Q: What is the starting design, and how does it sit on its target?

A: It is a helical minibinder of 71 residues against the copper chaperone PCu(A)C from Gallaecimonas. Every structure and binding outcome described here is computed, not measured.

Target: MKYSIGFLLLASLGLAAEPLAVDGPWVRLMPPGVNMTAAYMTLRNQGDSPLTIEAVRSPEASSVMLHGYRQDGDKVRMTHLDSLTLAPHQTQVLEPGALHLMVMGLSAPLAVDKPLTLTLYFSDGRTQDILARPRSSQ

Starting binder: MSEFEEIKKTVKEKLAAGESKEAAAYLVRVFSQGKEGMDLAFHAYEAVEDSDKYSEETKNILRQAFAKASQ

Co-folded model of the target and the binder:
Amino acid sequence: MKYSIGFLLLASLGLAAEPLAVDGPWVRLMPPGVNMTAAYMTLRNQGDSPLTIEAVRSPEASSVMLHGYRQDGDKVRMTHLDSLTLAPHQTQVLEPGALHLMVMGLSAPLAVDKPLTLTLYFSDGRTQDILARPRSSQ
Amino acid sequence: MSEFEEIKKTVKEKLAAGESKEAAAYLVRVFSQGKEGMDLAFHAYEAVEDSDKYSEETKNILRQAFAKASQ
């Protein structure tokens, strides 16, 4: 048995996946002089353990905040979320008018050919870089 | 009705009445109400940008107002 399963297992171990699968990450292009924007994507937890995003940062912005909405009596209000937890196998959509990443204090104007780097920080100490593409709309 | 739906409705009503400068002025006032106002104004701005119901001239009026407010 010269063709051992062990060789295949070693190759598999060298290809560890990122904590989340991230589909279609983009940021909205804004008019000249605007230093704020929002980022959108679909996040998929393909694993068997919950994942908690506790912060998002960008080297190209002063802050990135997770924004959602909550019911407050008769009104729905914008709220900053301290964290976002994805249950095992959960898909979470971030989209205009709903849950989103607000990006503030851009250090330079967005450009179509220059992706914005977003870094997710997980509660377990891992990080994940996302390249969000600037777009006028989806 | 939610707060951001009220703001979107107000903007859309002004645009339907041909009051594009008034819609822009309203967005700037909302924007000026702190960081919650900035998020609400951004959301209403997006709703207009993403609609195919408005001309590029109308969208440009809102783009210029939002840019000025962001300075």

The binder's third helix lies across the target's strands. On it, Phe42 nestles among target Arg28, Met30, Met36, Thr37, Ala38 and Met102, while Asp39 hydrogen-bonds to target His67 and His100, and Glu46 and Asp50 form salt bridges with target Arg28. The fourth helix rests against the target loop from Met30 to Val34, and the binder's N-terminal end reaches target Tyr69 and Val76.

Q: What happens with p.Phe31Ile/p.Ala67Lys, in the second and fourth helices?

A: Predicted affinity decreases, so the starting design stays. Binder Ile31 loses the contact phenylalanine made with target Met36. Lys67, replacing an alanine that only grazed the target loop, lies against target Pro32 and Val34 and hydrogen-bonds to the Pro32 backbone, while binder Ser70 leaves Val34. Either mutation could be responsible.

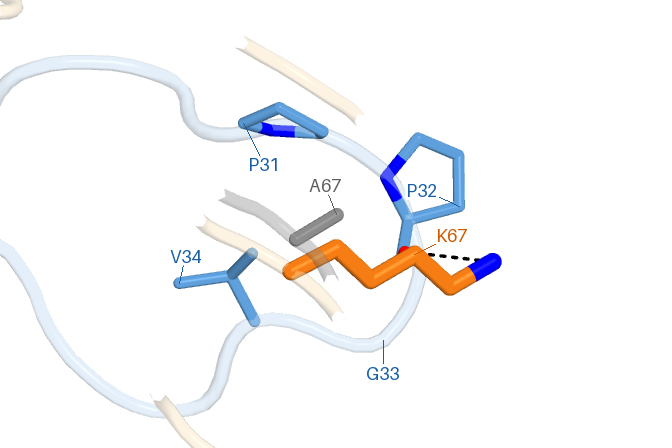
The p.Ala67Lys site, with the old side chain in gray, the new one in orange and target residues Pro31 to Val34 in blue. Throughout, dashed lines are the polar contacts of just the one model drawn; the text goes by what most predictions agree on, which may be fewer bonds.

Q: And p.Glu6Gln/p.Phe42Tyr?

A: Predicted binding is reduced, and the pair is dropped. Binder position 6 has no lasting target contact either way. Tyr42 hydrogen-bonds to target Arg28 and Tyr40 but gives up Met36 and Thr37. A hydroxyl may pull the ring out of its largely nonpolar seat, though this variant does not isolate that effect.

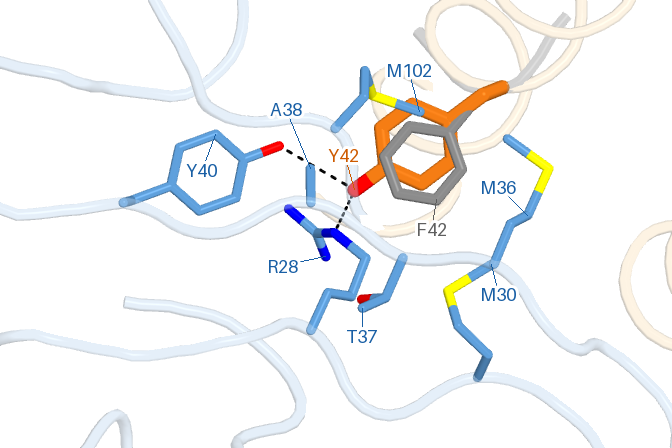
The p.Phe42Tyr site with target Arg28, Met30, Met36, Tyr40 and Met102.

Q: What does p.Ser70Gln do near the C-terminus?

A: Predicted binding is essentially unchanged, so serine stays. Glutamine keeps the contact with target Val34, reaches Met36 and hydrogen-bonds to the backbone of Asn35 and Met36. These bonds may merely replace ones made with water.

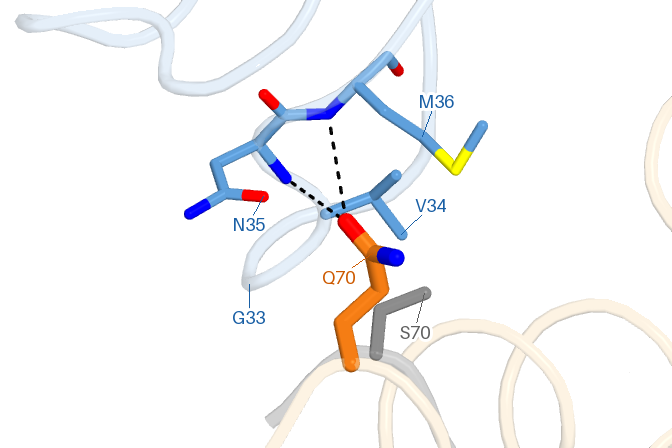
The p.Ser70Gln site beside target Gly33 to Met36.

Q: How does p.Phe42Trp/p.His43Lys fare in the third helix?

A: Predicted affinity decreases sharply, and neither mutation is kept. Binder Trp42, like the tyrosine, gains a hydrogen bond to target Tyr40 and loses Met36. Binder residue 43 moves from target Gly97 to Met78, bonding to His100 and the Ala98 backbone. Farther off, binder Ser2 and Phe4 lose their target contacts, suggesting that the new side chains shift the whole binder.

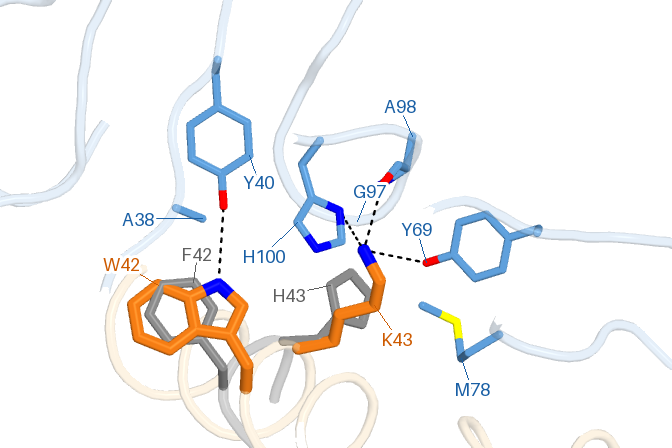
The p.Phe42Trp/p.His43Lys sites with target Tyr40, Met78, Ala98 and His100.

Q: What about p.Asp50Val?

A: This variant is set aside because predicted binding is reduced. The binder's aspartate formed a salt bridge with target Arg28, whereas valine only brushes Arg28 and Ser136. Losing that charge pairing is the likely cost.

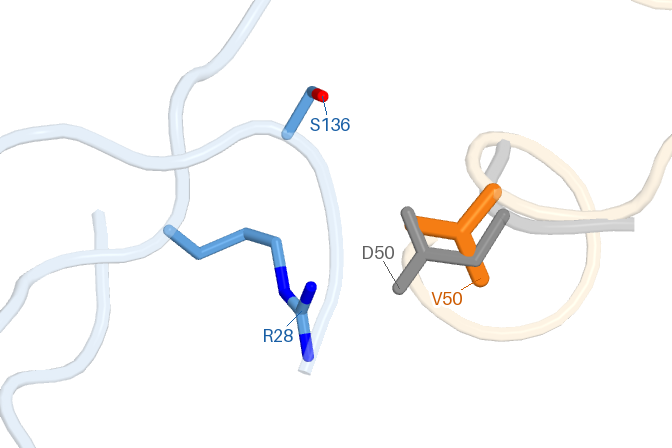
The p.Asp50Val site with target Arg28 and Ser136, the old binder overlaid on the new pose.

Q: What follows from p.Phe42Leu?

A: Predicted affinity holds about level, and phenylalanine stays. Binder Leu42 retains only target Met30 and Met36 from the ring's broad set of neighbors, and binder Phe31 loses Met36. Nonpolar contact with these methionines may matter more than aromaticity, since both variants in which residue 42 lost Met36 did worse.

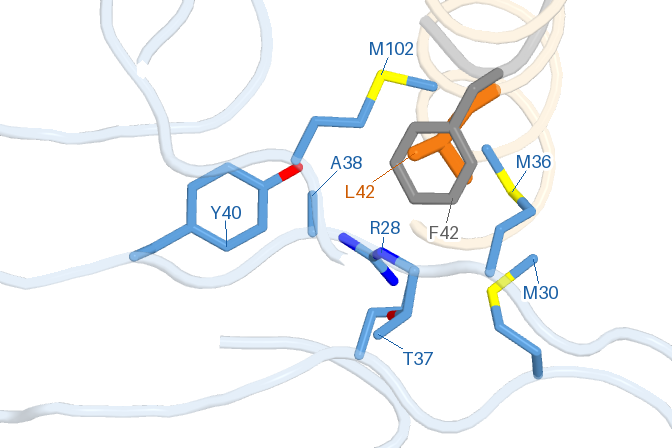
The p.Phe42Leu site with target Met30, Met36 and their neighbors.

Q: And p.Phe4Tyr, in the first helix?

A: There is no appreciable change in predicted binding, so it is not adopted. The binder's ring trades target Tyr69 for Gly97, which suggests that this edge of the interface is adaptable.

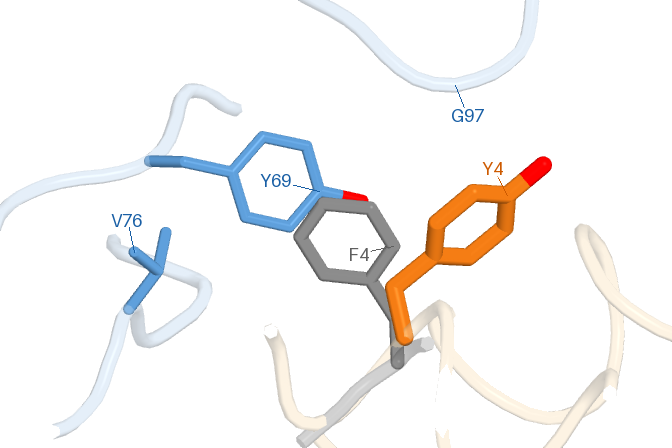
The p.Phe4Tyr site with target Tyr69, Val76 and Gly97.

Q: What comes of p.Gly34Asn/p.Asp39Glu?

A: Predicted binding is about the same, and the starting design remains the best design so far. Binder loop position 34 makes no consistent target contact before or after. Glu39 keeps the hydrogen bond to target His67, loses the one to His100, and lies against His67, Met78 and Met102. Binder Leu40 gains target Met78, but binder Glu36 loses its salt bridge to target Arg77.

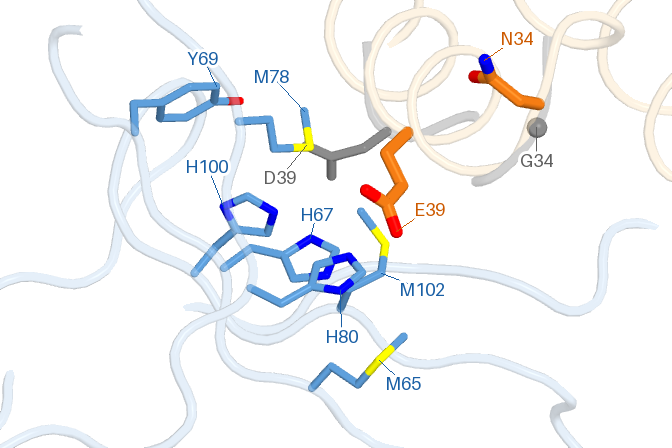
Close-up of p.Gly34Asn/p.Asp39Glu with target His67, Met78, His100 and Met102.

Q: What is the result of p.Glu3Tyr/p.His43Thr?

A: Predicted affinity hardly moves, and the pair is left behind. Binder Tyr3 rests on target Lys75, where glutamate only skimmed Val76 and Arg77. Binder Thr43 hydrogen-bonds to target Tyr69 in place of histidine's contact with Gly97, and binder Phe4 loses Tyr69. Gains and losses may cancel.

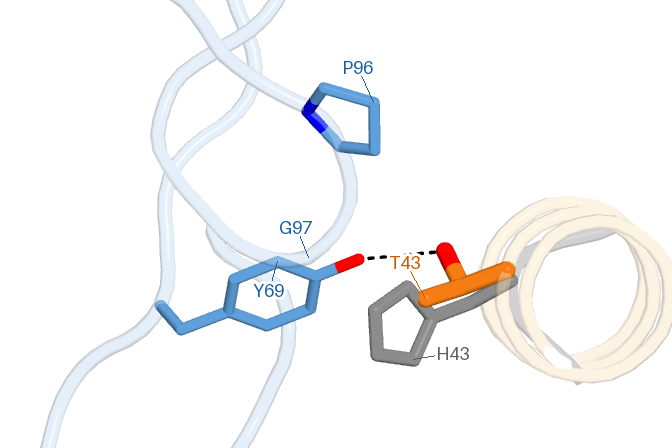
The p.His43Thr site with target Tyr69, Pro96 and Gly97.

Q: What about p.Asp39Glu alone?

A: Predicted affinity increases, making this the best design so far. Binder residue 39 gives up its hydrogen bonds to target His67 and His100, and instead packs against His67, Met78 and Met102. Binder Leu40 gains target Met78, and binder His43 moves from target Gly97 to Met102. The extra methylene seems to let the helix settle better on this methionine-rich patch. The earlier pairing suggests that p.Gly34Asn offsets the benefit.

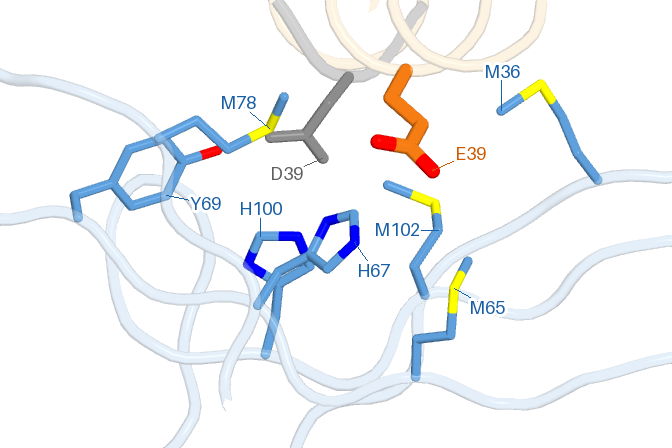
The p.Asp39Glu site with target His67, Met78, His100 and Met102.

Q: With Glu39 carried forward, what does p.Glu5Met/p.Phe31Val do?

A: It leaves predicted binding unchanged and is not kept. Binder Met5 just reaches target Val76, where glutamate had no regular contact. Val31 loses what is by now only a faint touch on target Met36, and binder Lys35 picks up target Met104. The binder's ring at 31 appears dispensable here.

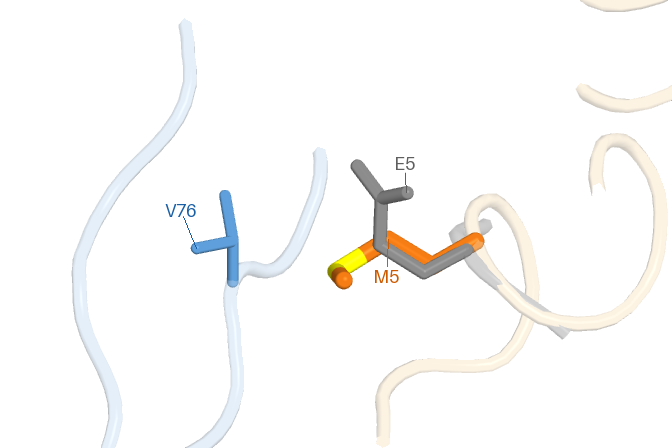
The p.Glu5Met site beside target Val76.

Q: And p.Glu46Leu?

A: Predicted binding is reduced, so glutamate stays. Binder Leu46 still leans on target Arg28, but the salt bridge, the hydrogen bond to Tyr40 and the contact with Pro96 are gone. Binder Tyr45 and Phe66 also lose target Pro31 and Met30, respectively. As at position 50, a carboxylate seems to suit the arginine better than a hydrocarbon does.

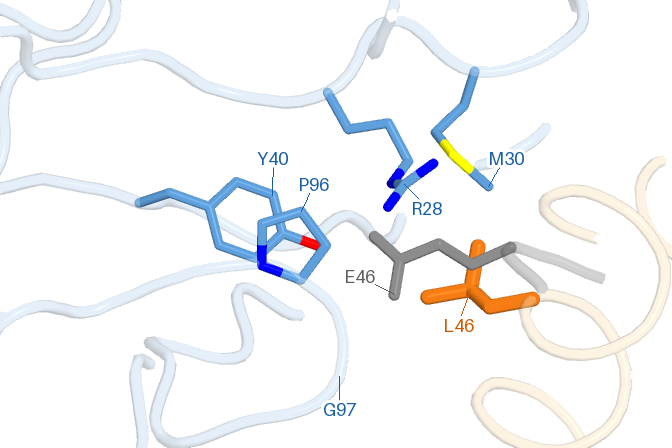
The p.Glu46Leu site with target Arg28, Tyr40 and Pro96.

Q: How does p.Ser2Thr/p.Glu49Ile compare?

A: Predicted affinity is much as before, and the best design so far stands. Binder Thr2 loses serine's packing and backbone hydrogen bond with target Val76, while binder Glu3 gains a salt bridge to target Arg77, perhaps in compensation. Binder position 49 only grazes target Arg28 with either side chain.

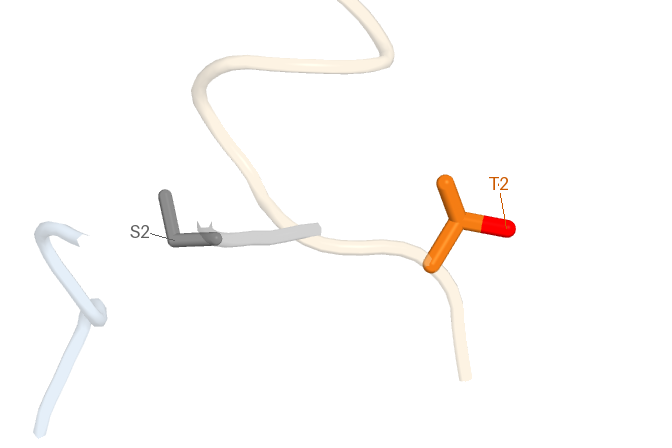
The p.Ser2Thr site, with the old binder overlaid on the new pose and no target residue near enough to draw.

Q: What happens with p.Met1Trp/p.Ala67Phe?

A: Predicted binding is greatly reduced, and the variant is discarded. Binder position 1 skims target Lys75 before and after, whereas Phe67 presses on target Pro32 and Gly33, in the loop that alanine only brushed. Both variants that enlarge residue 67 do worse, so crowding is plausible, but each carries a second mutation.

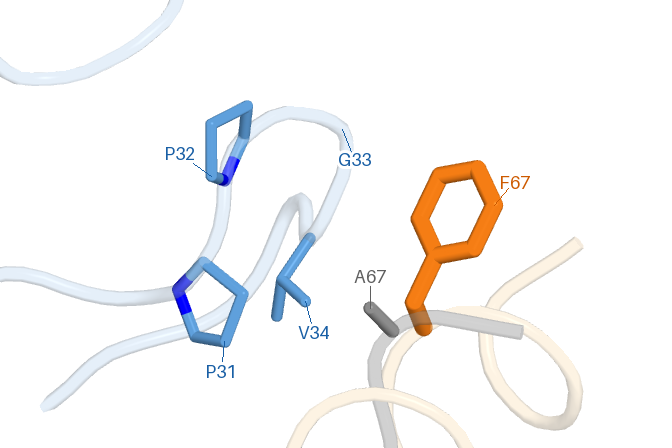
The p.Ala67Phe site against target Pro31 to Val34.

Q: What about p.Phe4Trp/p.Phe31Tyr?

A: Predicted binding is effectively unchanged, so both phenylalanines remain. Binder Trp4 still sits on target Tyr69, and Tyr31 is just as marginal at target Met36. The new rings appear to do what the old ones did.

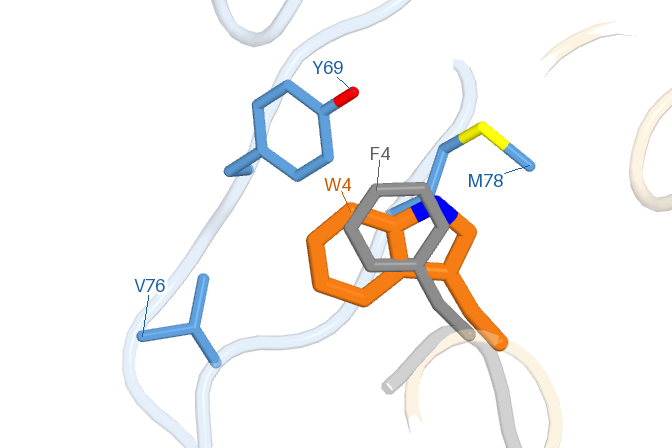
The p.Phe4Trp site with target Tyr69, Val76 and Met78.

Q: What does p.Arg63Met do in the fourth helix?

A: Predicted affinity decreases, and arginine is retained. Both side chains lie against target Pro31, but binder Tyr45 loses its own contact with that proline. Arginine may help position the tyrosine, though the contacts do not fully explain the drop.

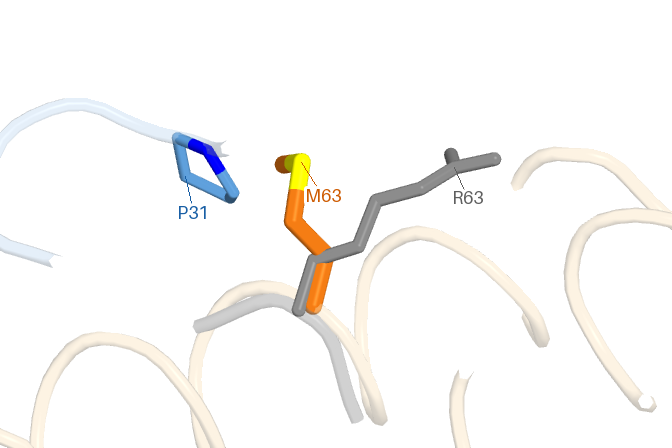
The p.Arg63Met site beside target Pro31.

Q: And p.Met38Leu/p.His43Arg?

A: The pair is not carried forward, as predicted binding is reduced. Binder Leu38 keeps target Met36 but loses Met104. In the best design so far, binder His43 lies against target Met78, His100 and Met102 and hydrogen-bonds to His100. Arginine abandons all of this to bond with target Tyr69, which binder Phe4 no longer touches. Either loss could account for the result.

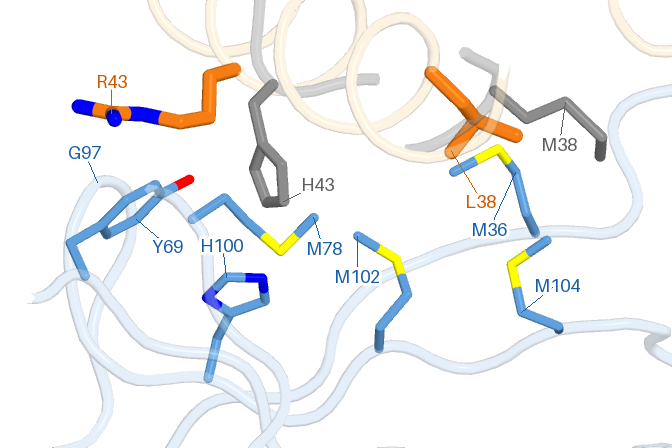
The p.Met38Leu/p.His43Arg sites with target Met36, Tyr69, Met78, His100, Met102 and Met104.

Q: How does p.Met38Phe/p.Arg63Lys turn out?

A: Predicted affinity decreases steeply, and neither mutation stays. Binder Phe38, like leucine, holds target Met36 but loses Met104, while Lys63 still meets target Pro31. Binder Leu40 and His43 lose target Met78 and Met102, respectively. A rigid ring may fit less well than flexible methionine, but the lysine could contribute too.

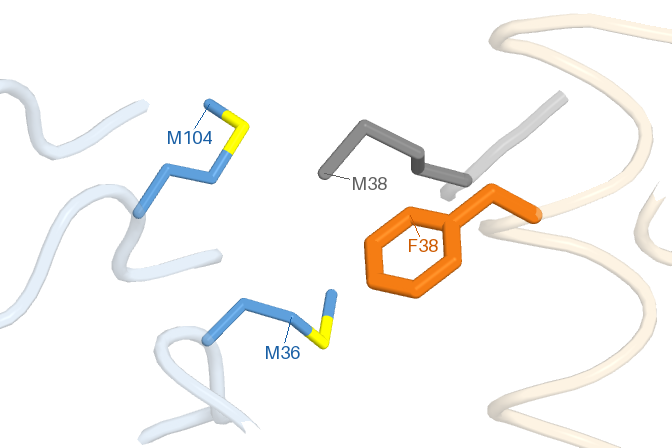
The p.Met38Phe site with target Met36 and Met104.

Q: What is the effect of p.Leu40His/p.Phe66Met?

A: Predicted binding is improved, and both mutations are kept. Binder His40 lets go of target Met78, which binder Phe4 now reaches. Met66 only lightly touches target Met30, Pro31 and Val34, where phenylalanine rested on Met30, Val34 and Met36. Both positions lose packing, so the contacts offer no clear explanation, and neither mutation can be credited alone.

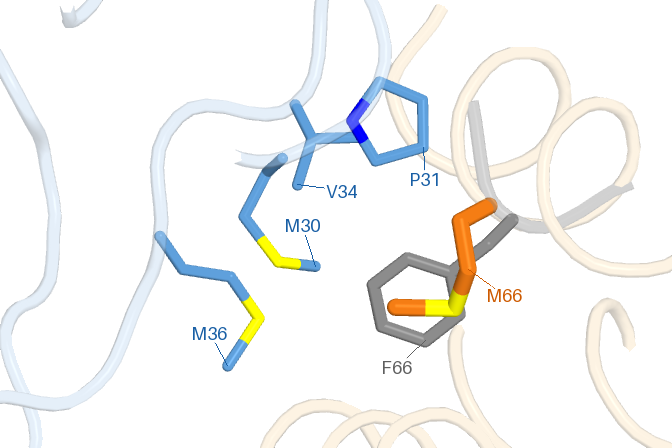
The p.Phe66Met site with target Met30, Pro31, Val34 and Met36.

Q: Which design is best overall?

A: The one carrying p.Asp39Glu/p.Leu40His/p.Phe66Met. Its predicted binding is greatly improved over the start, and its interface is modelled with confidence.

Final binder: MSEFEEIKKTVKEKLAAGESKEAAAYLVRVFSQGKEGMEHAFHAYEAVEDSDKYSEETKNILRQAMAKASQ

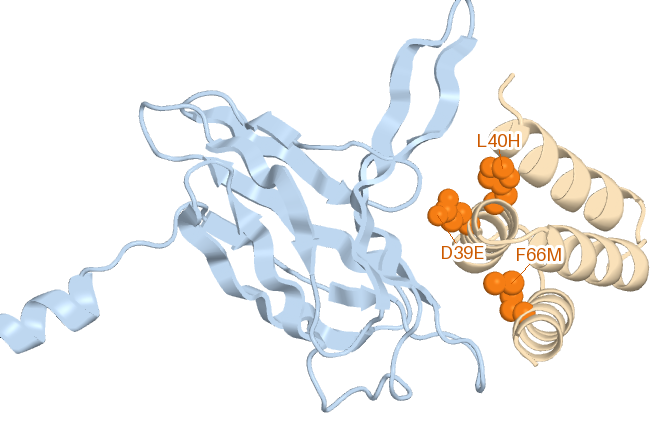
The whole final complex, with the target in pale blue, the binder in pale orange and side chains that differ from the start as orange spheres.

Q: What does this target want from a binder?

A: The predictions favor a helix that covers the target's methionines and pairs acids with its Arg28. Binder position 42 suits a nonpolar side chain, phenylalanine or leucine, against target Met30 and Met36. Glutamate is preferred to aspartate at 39, beside target His67 and Met102. Glu46 and Asp50 supply the salt bridges, and Arg63 is preferred to methionine at target Pro31. On less direct evidence, binder Met38 and His43 are worth keeping for their reach to target Met104 and His100, and His40 and Met66 are favored as a pair. The binder's N-terminal residues and position 70 look tolerant of several substitutions.

The predictions argue against hydrophobic replacements for the acids at 46 and 50. From paired mutations only, they also caution against tyrosine or tryptophan at 42, leucine or phenylalanine at 38, and bulk at 67, where alanine leaves room for the target loop. Extra hydrogen bonds are no reliable guide to predicted affinity on this surface.